The target is a 2Fe-2S ferredoxin from Cyanobacteriota.

Target sequence: MTTSYKVEIKHRGNTYTIDVPEDQTILDVAHANNIDLPTSCGAGVCTTCAALITEGSVSREEGIGLSPELQDEGYALLCVAYPRSDVKLESDKEEMVYDRQFGKSA

Starting nanobody, numbered sequentially along the chain rather than by an antibody scheme: EVQLVESGGGVVQPGGSLRLSCAASGFALRDYTMYWYRQAAGIERELIAAIDSSGYISYVDSVKGRFTISRDNSENTMYLQMNSLRAEDTGLYYCARLDVRRYPDDYTFRMIWGQGTLVTVSS

In silico complex, binder last:
């Protein structure tokens, strides 16, 4: 049996609610529901699918995704994020995380 | 017991300035990532600025160069200095704190909101 959770996605001025099984990523189910969330690698090695989790529980990323510090600040990569409760999130957060994740100097 | 109270909103002409305050109680501001959001009439709240526990500051493009986030840990207060205000900056401004709990296999998040302070930019 697979538990599903309601995931509320704030994306570009619209709010969507989808049911995401605990064993599927939020990104995959959003795309299956025709929500055009940003993606590039699909494997958690880039920041294109970065989002801010504002409520709920998601799986912890392994060490090739966002740094622990960025995860502690609410950021997650949706291409490797599995829900562990009902979730509210805001998409399109690459600009908030990229320079910090990749150490870019000005 | 955790509370956020915004203040400093008001009516100002285009090109003017306002300084918003977010007074926190029940926790130390410096230990959390803090956010400013705004909500124009008929639109969902939008994130505009953030300051994390290490002091790293981020802005959305629409406010860069005009707004400055800061905090005073001794007063347990976060600020938003808004300069060069425009009519489109009109809205209800909220501060927020993100709660994060780390578990072995997952992270749990909750956003805690203030009540908001109204900023009106009109000629």
């Amino acid at each position: 049996m697979t538990t599903s959770y309601k995931v509320e996605i704030k994306h570009r001025g619209n709010t969507y609610t989808i049911d995401v099984p605990e064993d599927q990523t939020i990104l995959d189910v959003a795309h299956a529901n025709n929500i055009d969330l940003p993606t590039s690698c699909g494997a958690g090695v880039c920041t294109t699918c970065a989002a801010l989790i504002t409520e709920g529980s998601v799986s912890r990323e392994e060490g090739i995704g966002l740094s622990p510090e960025l995860q502690d600040e609410g950021y997650a990569l949706l291409c490797v994020a599995y829900p562990r409760s009902d979730v509210k999130l805001e998409s399109d957060k690459e600009e908030m995380v990229y320079d910090r994740q990749f150490g870019k100097s000005a | 017991e955790v509370q956020l109270v915004e203040s400093g909103g008001g009516v100002v002409q285009p090109g003017g300035s306002l300084r918003l305050s977010c007074a926190a109680s029940g926790f130390a501001l410096r230990d959390y990532t803090m956010y400013w959001y705004r909500q124009a009439a008929g639109i969902e709240r939008e994130l505009i600025a953030a300051i994390d526990s290490s002091g790293y500051i981020s802005y959305v493009d629409s406010v860069k160069g005009r707004f400055t986030i800061s905090r005073d840990n001794s007063e347990n207060t976060m600020y938003l200095q808004m300069n060069s205000l425009r009519a489109e900056d009109t809205g209800l401004y909220y501060c927020a704190r993100l709660d994060v709990r780390r578990y072995p296999d997952d992270y749990t998040f909750r956003m805690i909101w203030g009540q908001g302070t109204l900023v009106t930019v009109s000629s």

Every structure and binding outcome here comes from computation, and none has been measured.

How does Asp106Ala + Phe109Leu alter the interaction between the binder and the target?

The predicted interaction is diminished, so the starting design remains the incumbent, the best design so far. Both swaps lie in the binder's CDR3 loop. Asp106 originally rests against target Arg84, while Phe109 sits against target Ile53 and Gly74 and forms a backbone hydrogen bond with target Gly56. The variant cannot be placed reliably on the target, so its contacts are unknown. Leucine may be a poor substitute for the flat aromatic ring, but the effects of the two swaps cannot be separated.

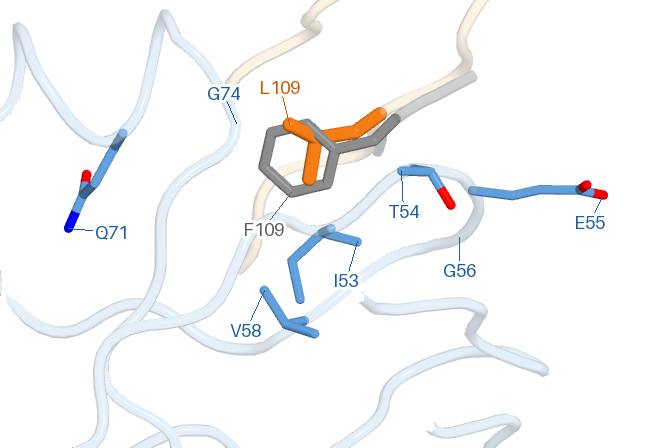
Phe109Leu near target Ile53, Gly56 and Gly74, with the old side chain in gray, the new one in orange and target residues in blue. Each close-up shows one of several predicted models, with close polar atoms joined by dashes; only those that persist from model to model count as bonds in the text.

Up, down or flat: where does predicted binding go after Tyr56Gly?

Flat, and the incumbent stays. In CDR2, Tyr56 leans against target Arg100, whereas glycine has no side chain and keeps no steady contact. Elsewhere, binder Tyr103 gains a backbone hydrogen bond to target Arg60. Either the ring at 56 contributes little or the new bond offsets its loss.

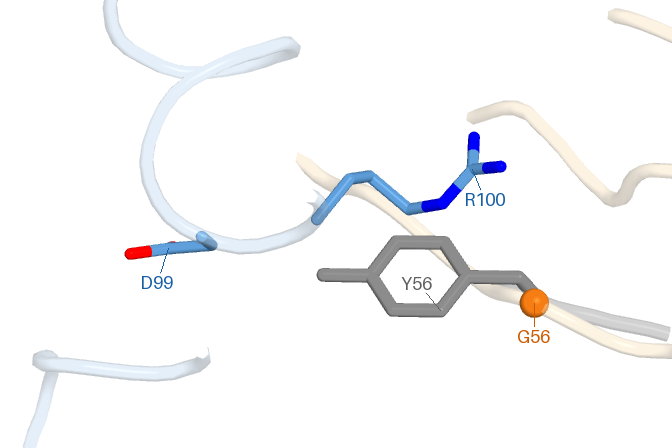
Tyr56Gly beside target Asp99 and Arg100.

What is the expected binding outcome of Arg102Ser?

Binding is expected to stay about the same, so the swap is not kept. Arg102 in CDR3 forms a salt bridge with target Asp72, but also lies against the like-charged target Arg60. Serine gives up the bridge and hydrogen-bonds to Arg60, as does the backbone of binder Tyr103. Losing an attraction and a repulsion together may amount to an even trade.

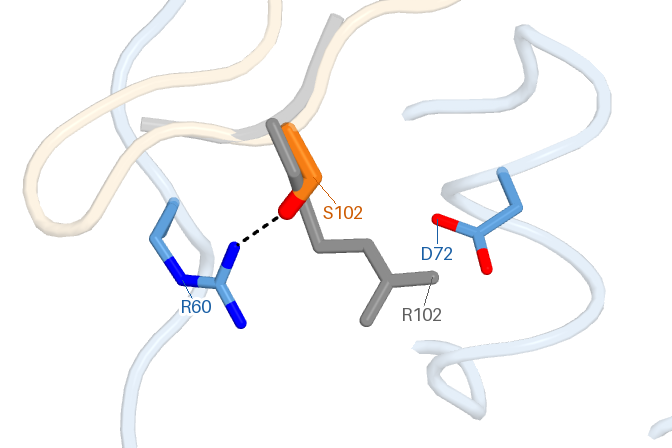
Arg102Ser with target Arg60 and Asp72.

What is Asp106Asn + Phe109Lys likely to do to binding?

It is predicted to diminish binding greatly, and the incumbent stands. No dependable model shows what becomes of the contact between binder 106 and target Arg84, or of those between binder 109 and target Ile53, Gly56 and Gly74. A flexible, charged lysine plausibly suits the phenyl ring's site badly, although removing the negative charge beside Arg84 could also contribute.

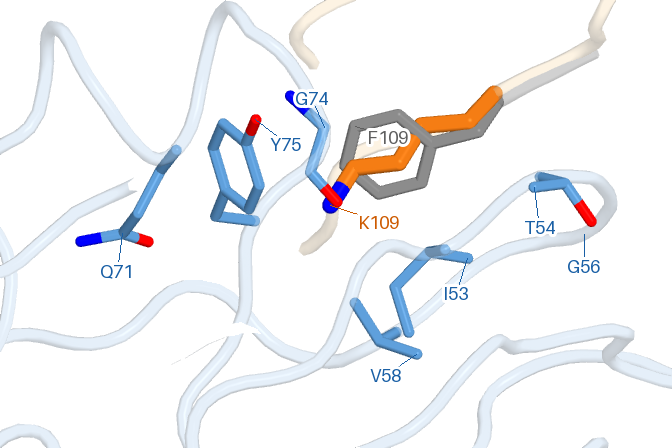
Phe109Lys among target Ile53, Gly56, Gln71 and Gly74.

How does the Leu98Trp + Asp105Thr variant compare with the incumbent in affinity for the target?

Its predicted affinity falls far short, and both swaps are dropped. In the incumbent's CDR3, Leu98 lies against target Glu73, and Asp105 bonds backbone to backbone with target Arg60. The variant's position on the target is uncertain. Tryptophan may be too bulky at 98, or the branched threonine may disturb the loop's backbone.

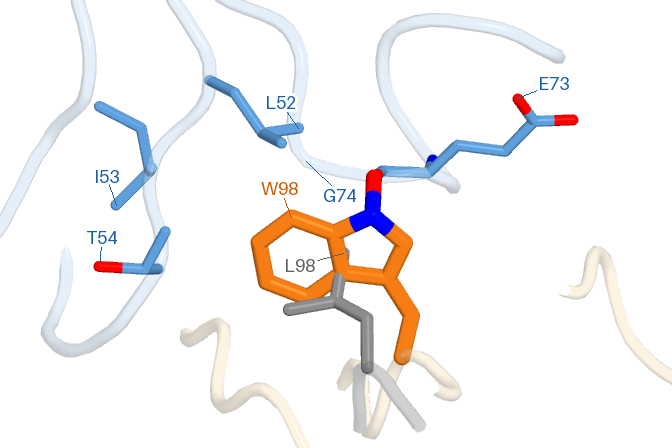
Leu98Trp near target Leu52, Glu73 and Gly74.

How does Arg102Asn + Pro104Asp change the interaction with the target?

It leaves the modelled interaction essentially unaltered, and the incumbent holds. In CDR3, Asn102 exchanges the salt bridge to target Asp72 and the repulsion from target Arg60 for a hydrogen bond to Arg60. Pro104 only grazes that arginine, whereas Asp104 makes a backbone hydrogen bond to it. Binder Tyr107 also gains a bond to Arg60, and binder Asp106 a salt bridge to target Arg84. These added polar contacts bring no clear benefit, perhaps because they must compete with water.

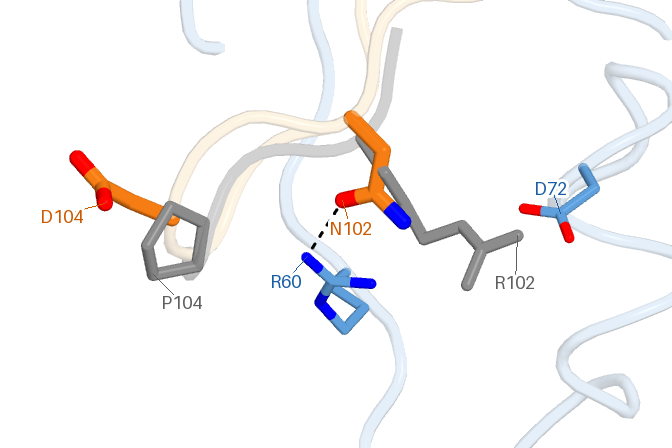
Arg102Asn + Pro104Asp with target Arg60 and Asp72.

Is binding up, down or flat after Val100Arg + Met111Asn?

Far down in the prediction, so neither CDR3 swap is kept. Binder Val100 normally touches target Asp72, and binder Met111 lies against target Thr54 while their backbones share a hydrogen bond. Arginine might seem a natural partner for Asp72, but the variant yields no reliable structure to support that pairing. Crowding at 100, loss of a nonpolar side chain at 111, or both could explain the drop.

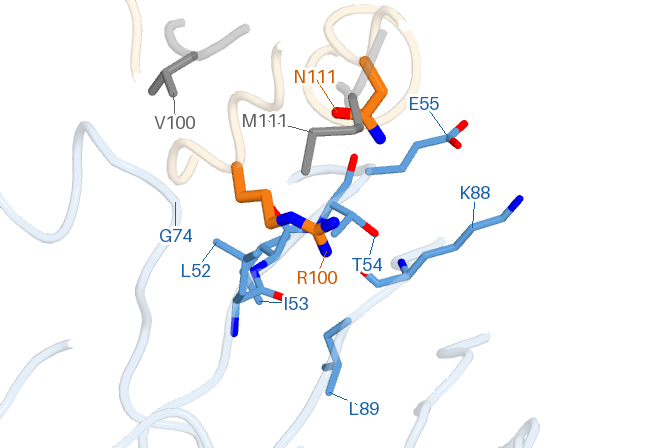
Val100Arg + Met111Asn laid onto the earlier design's pose, near target Leu52, Thr54 and Gly74.

What outcome is expected from Val100Trp + Tyr103Leu?

Diminished binding is expected, and the incumbent is retained. Before these CDR3 swaps, Val100 meets target Asp72 and Tyr103 just brushes target Arg60. The new contacts cannot be assigned with confidence. Another loss with a large residue at binder position 100 suggests limited room there, though each comes with a second swap that could be responsible.

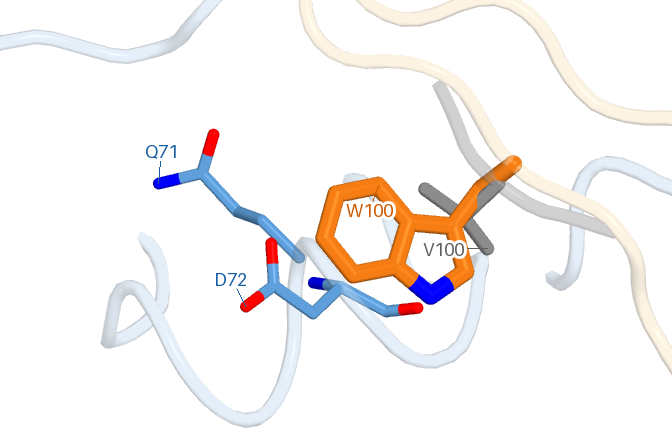
Val100Trp beside target Gln71 and Asp72.

What is Leu98Met + Met111Leu likely to do to binding?

Likely nothing much, according to the prediction, so the incumbent stays. Met98 keeps the contact with target Glu73 and also reaches target Leu52 and Gly74. Leu111 preserves both the packing and the backbone bond with target Thr54. These CDR3 positions appear to tolerate an exchange between nonpolar side chains of similar size.

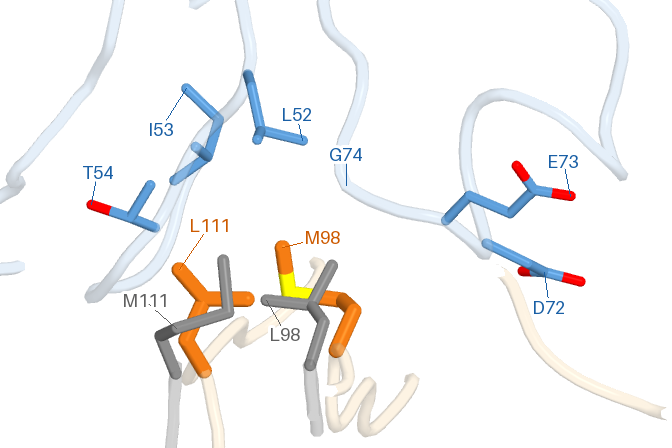
Leu98Met + Met111Leu with target Leu52, Thr54, Glu73 and Gly74.

How does the affinity of Leu98Asp + Phe109Tyr compare with the incumbent's?

Its computed affinity falls far below, and the pair is set aside. No trustworthy placement shows the new contacts. Because Leu98 lies against target Glu73, aspartate would put one negative charge beside another, a plausible penalty. Tyrosine adds a hydroxyl to the ring that meets target Ile53 and Gly74. This step alone cannot tell what each swap contributes.

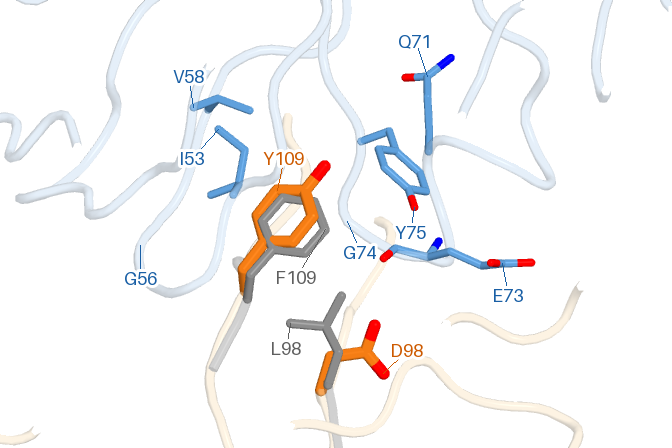
Leu98Asp + Phe109Tyr near target Ile53, Gln71, Glu73 and Gly74.

How does Phe109Tyr alone alter the interaction?

The predicted interaction is enhanced, and this variant becomes the incumbent. Tyrosine keeps the ring against target Ile53 and Gly74 and retains the backbone bond with target Gly56. It also adds a hydrogen bond to the backbone of target Gln71, the probable source of the gain. The previous step's large loss therefore points to Leu98Asp, showing how a harmful swap can mask a helpful one.

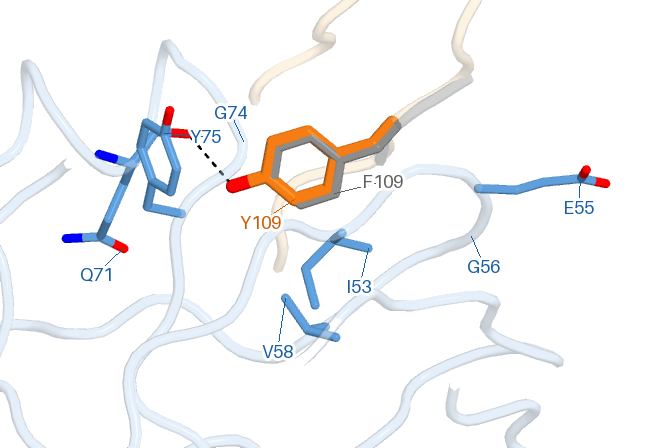
Phe109Tyr among target Ile53, Gly56, Gln71 and Gly74.

Up, down or flat: what happens to binding with Asp52Ser + Arg102His?

Predicted binding goes far up, and both swaps join Tyr109 in the new incumbent. In CDR2, Asp52 forms a salt bridge with target Arg100 but sits against the like-charged target Glu73. Serine loses the bridge and keeps the Glu73 contact without the repulsion. In CDR3, His102 replaces the salt bridge to target Asp72 with a hydrogen bond.

Relief of the charge conflict at Glu73 is an attractive explanation, especially as earlier replacements of Arg102 change little. Histidine is not tested alone, however, so the credit belongs to the pair.

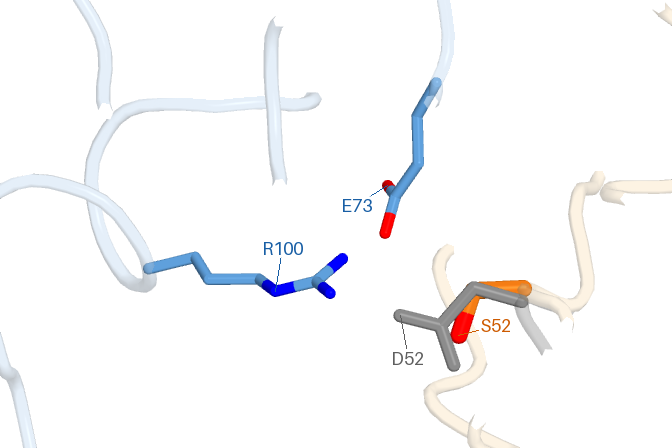
Asp52Ser with target Glu73 and Arg100.

What is the expected binding outcome of Tyr109Thr?

Greatly diminished binding is expected, so Tyr109 stays. Threonine still touches target Ile53 and keeps the backbone bond with target Gly56, and it adds hydrogen bonds to the backbones of target Ile53 and Glu55. Binder His102 gains contact with target Arg60, and binder Tyr107 with target Val58 and Tyr75. Yet position 109 no longer reaches target Gln71 or Gly74, and the new contacts apparently cannot replace the ring and its hydroxyl.

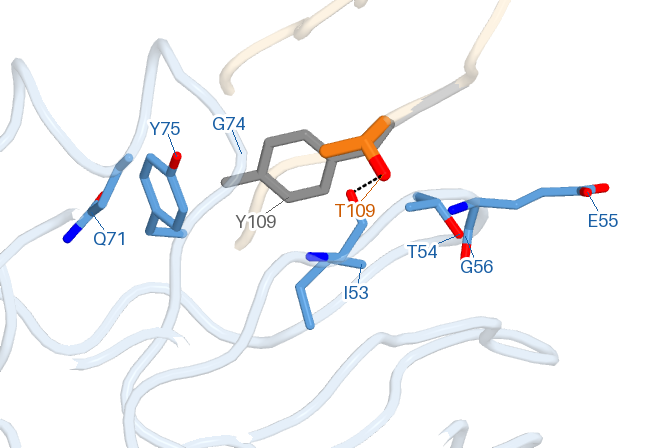
Tyr109Thr near target Ile53, Glu55, Gln71 and Gly74.

What is Tyr56Gly likely to do when made in the present incumbent?

Little or nothing is predicted to change, and the swap is left out. The ring's contact with target Arg100 dwindles to a glancing touch. Meanwhile binder Ser58 gains a hydrogen bond to the backbone of target Met96, and binder Asp61 settles against target Glu95. The same outcome in two backgrounds suggests that this CDR2 tyrosine is dispensable.

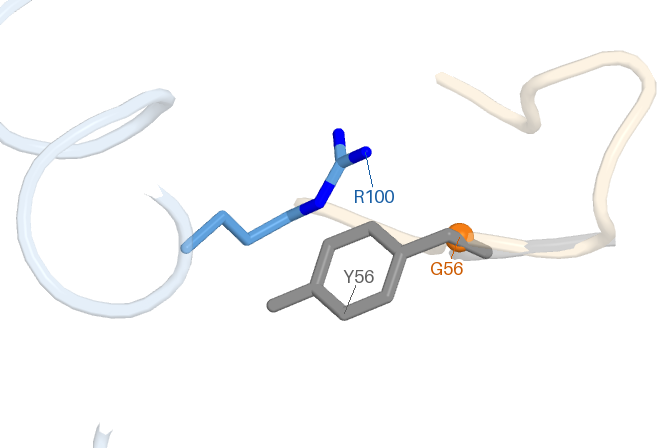
Tyr56Gly beside target Arg100.

How does the Asp105Ser variant compare with the incumbent in affinity?

It matches the incumbent closely in predicted affinity and does not replace it. Both residues make the same backbone-to-backbone hydrogen bond with target Arg60. A contact made through the main chain need not depend on the side chain, which probably explains the tolerance for serine here.

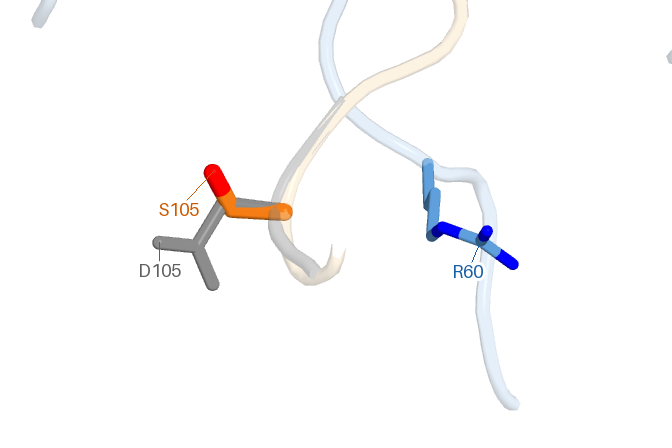
Asp105Ser beside target Arg60.

How does Tyr109Phe alter the interaction between binder and target?

The modelled interaction is diminished, and tyrosine is retained. Phenylalanine keeps the contacts with target Ile53, Gly56 and Gly74, but loses both the hydrogen bond and the packing with target Gln71. Binder Ser52 also loses touch with target Glu73. This mirrors the gain from Phe109Tyr and supports the inference that the hydroxyl matters in addition to the ring.

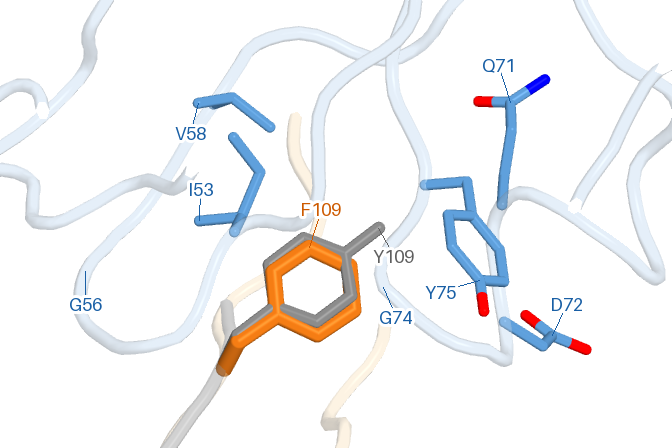
Tyr109Phe among target Ile53, Gly56, Gln71 and Gly74.

Does binding go up, go down or stay flat after Ser58Pro?

It goes down in the prediction, so the incumbent keeps Ser58. Either residue at this CDR2 position rests against target Met96, so the local contact does not explain the loss. Farther away, binder Glu44 loses its hydrogen bond to target Thr15, and Tyr109 its packing against target Gln71. Proline restricts the backbone and lacks an amide hydrogen, which may shift how the nanobody sits.

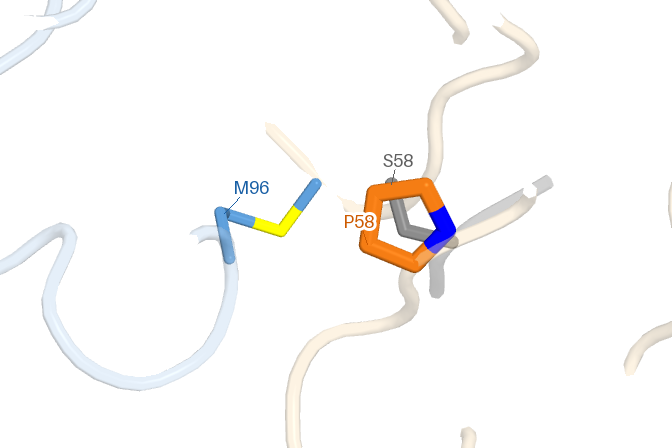
Ser58Pro beside target Met96.

What binding outcome is expected from Asp106Met?

Roughly unchanged binding is expected, and the incumbent remains. Methionine lies against target Arg84, as aspartate does. Since a neutral side chain serves about as well as an acidic one, this CDR3 position does not seem to rely on charge attraction, despite its positively charged neighbor.

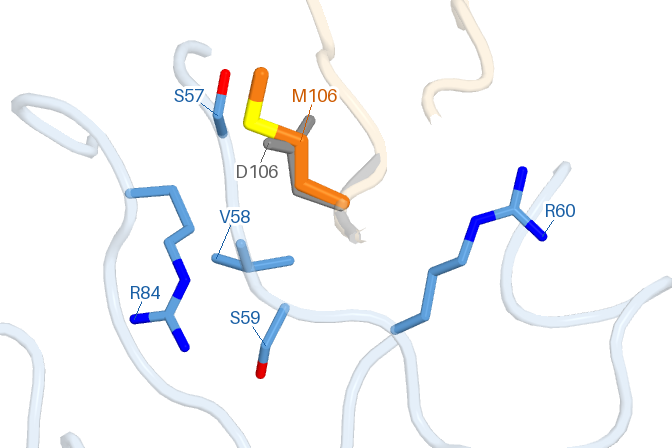
Asp106Met near target Ser59, Arg60 and Arg84.

What is Thr108His likely to do to binding?

Likely nothing, as modelled, and it is not carried forward. Histidine preserves the hydrogen bond that this CDR3 threonine makes to target Ser57 and adds contact with target Gly56. The position seems to accept a larger polar residue without benefiting from the extra surface.

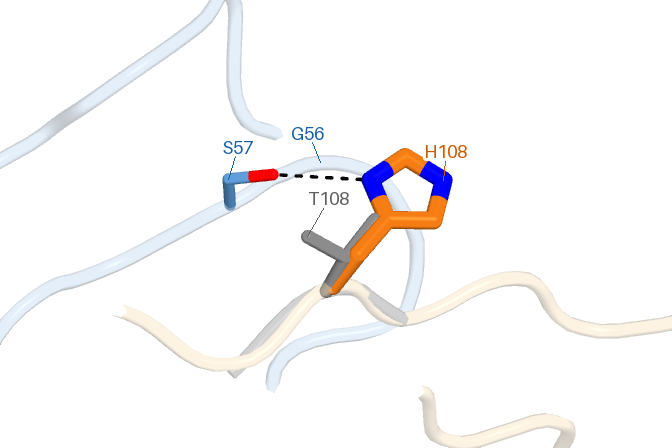
Thr108His with target Gly56 and Ser57.

The best design overall carries Asp52Ser + Arg102His + Phe109Tyr. It is predicted to bind far better than the starting nanobody, and its interface is modelled with confidence.

Final sequence: EVQLVESGGGVVQPGGSLRLSCAASGFALRDYTMYWYRQAAGIERELIAAISSSGYISYVDSVKGRFTISRDNSENTMYLQMNSLRAEDTGLYYCARLDVRHYPDDYTYRMIWGQGTLVTVSS

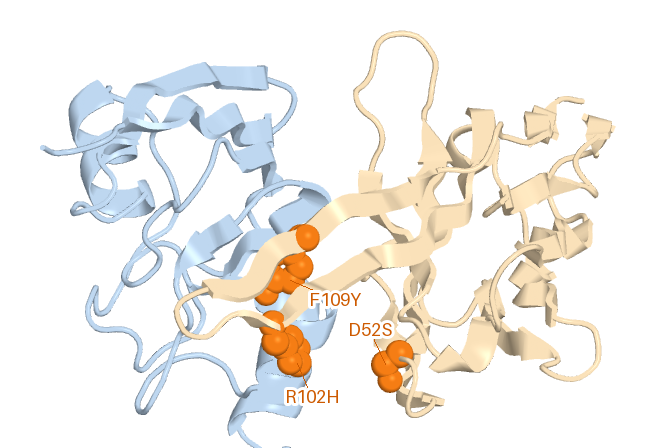
The whole final complex, with the target in pale blue, the binder in pale orange and the side chains that differ from the start as orange spheres.

The predictions favor a binder whose CDR3 pairs its backbone with the target's: binder 105 with Arg60, 107 with Val58, 109 with Gly56 and 111 with Thr54. The clearest side-chain preference is for tyrosine at 109, with its ring against target Ile53 and Gly74 and its hydroxyl reaching the backbone of target Gln71. Phenylalanine is predicted to bind less well, and threonine far less well.

Facing the target's acidic Asp72 and Glu73, the predictions favor a small, neutral serine at binder 52 together with a hydrogen-bonding histidine at 102, even at the cost of salt bridges. Leucine or methionine suits binder 98 and 111, and compact valine remains the best-supported choice at 100. Binder Tyr35, Tyr37, Glu44 and Leu47 extend the interface to target Leu52, Glu90, Lys10 and Lys93, respectively, though no swap tests them. Binder positions 56, 105, 106 and 108 tolerate the single swaps tried without a clear gain.

The predictions argue against a negative charge beside target Glu73, proline at binder 58 and loss of the aromatic ring at 109. With less certainty, because the evidence comes from paired swaps, they also disfavor very bulky residues at binder 98 or 100 and a small polar residue at 111.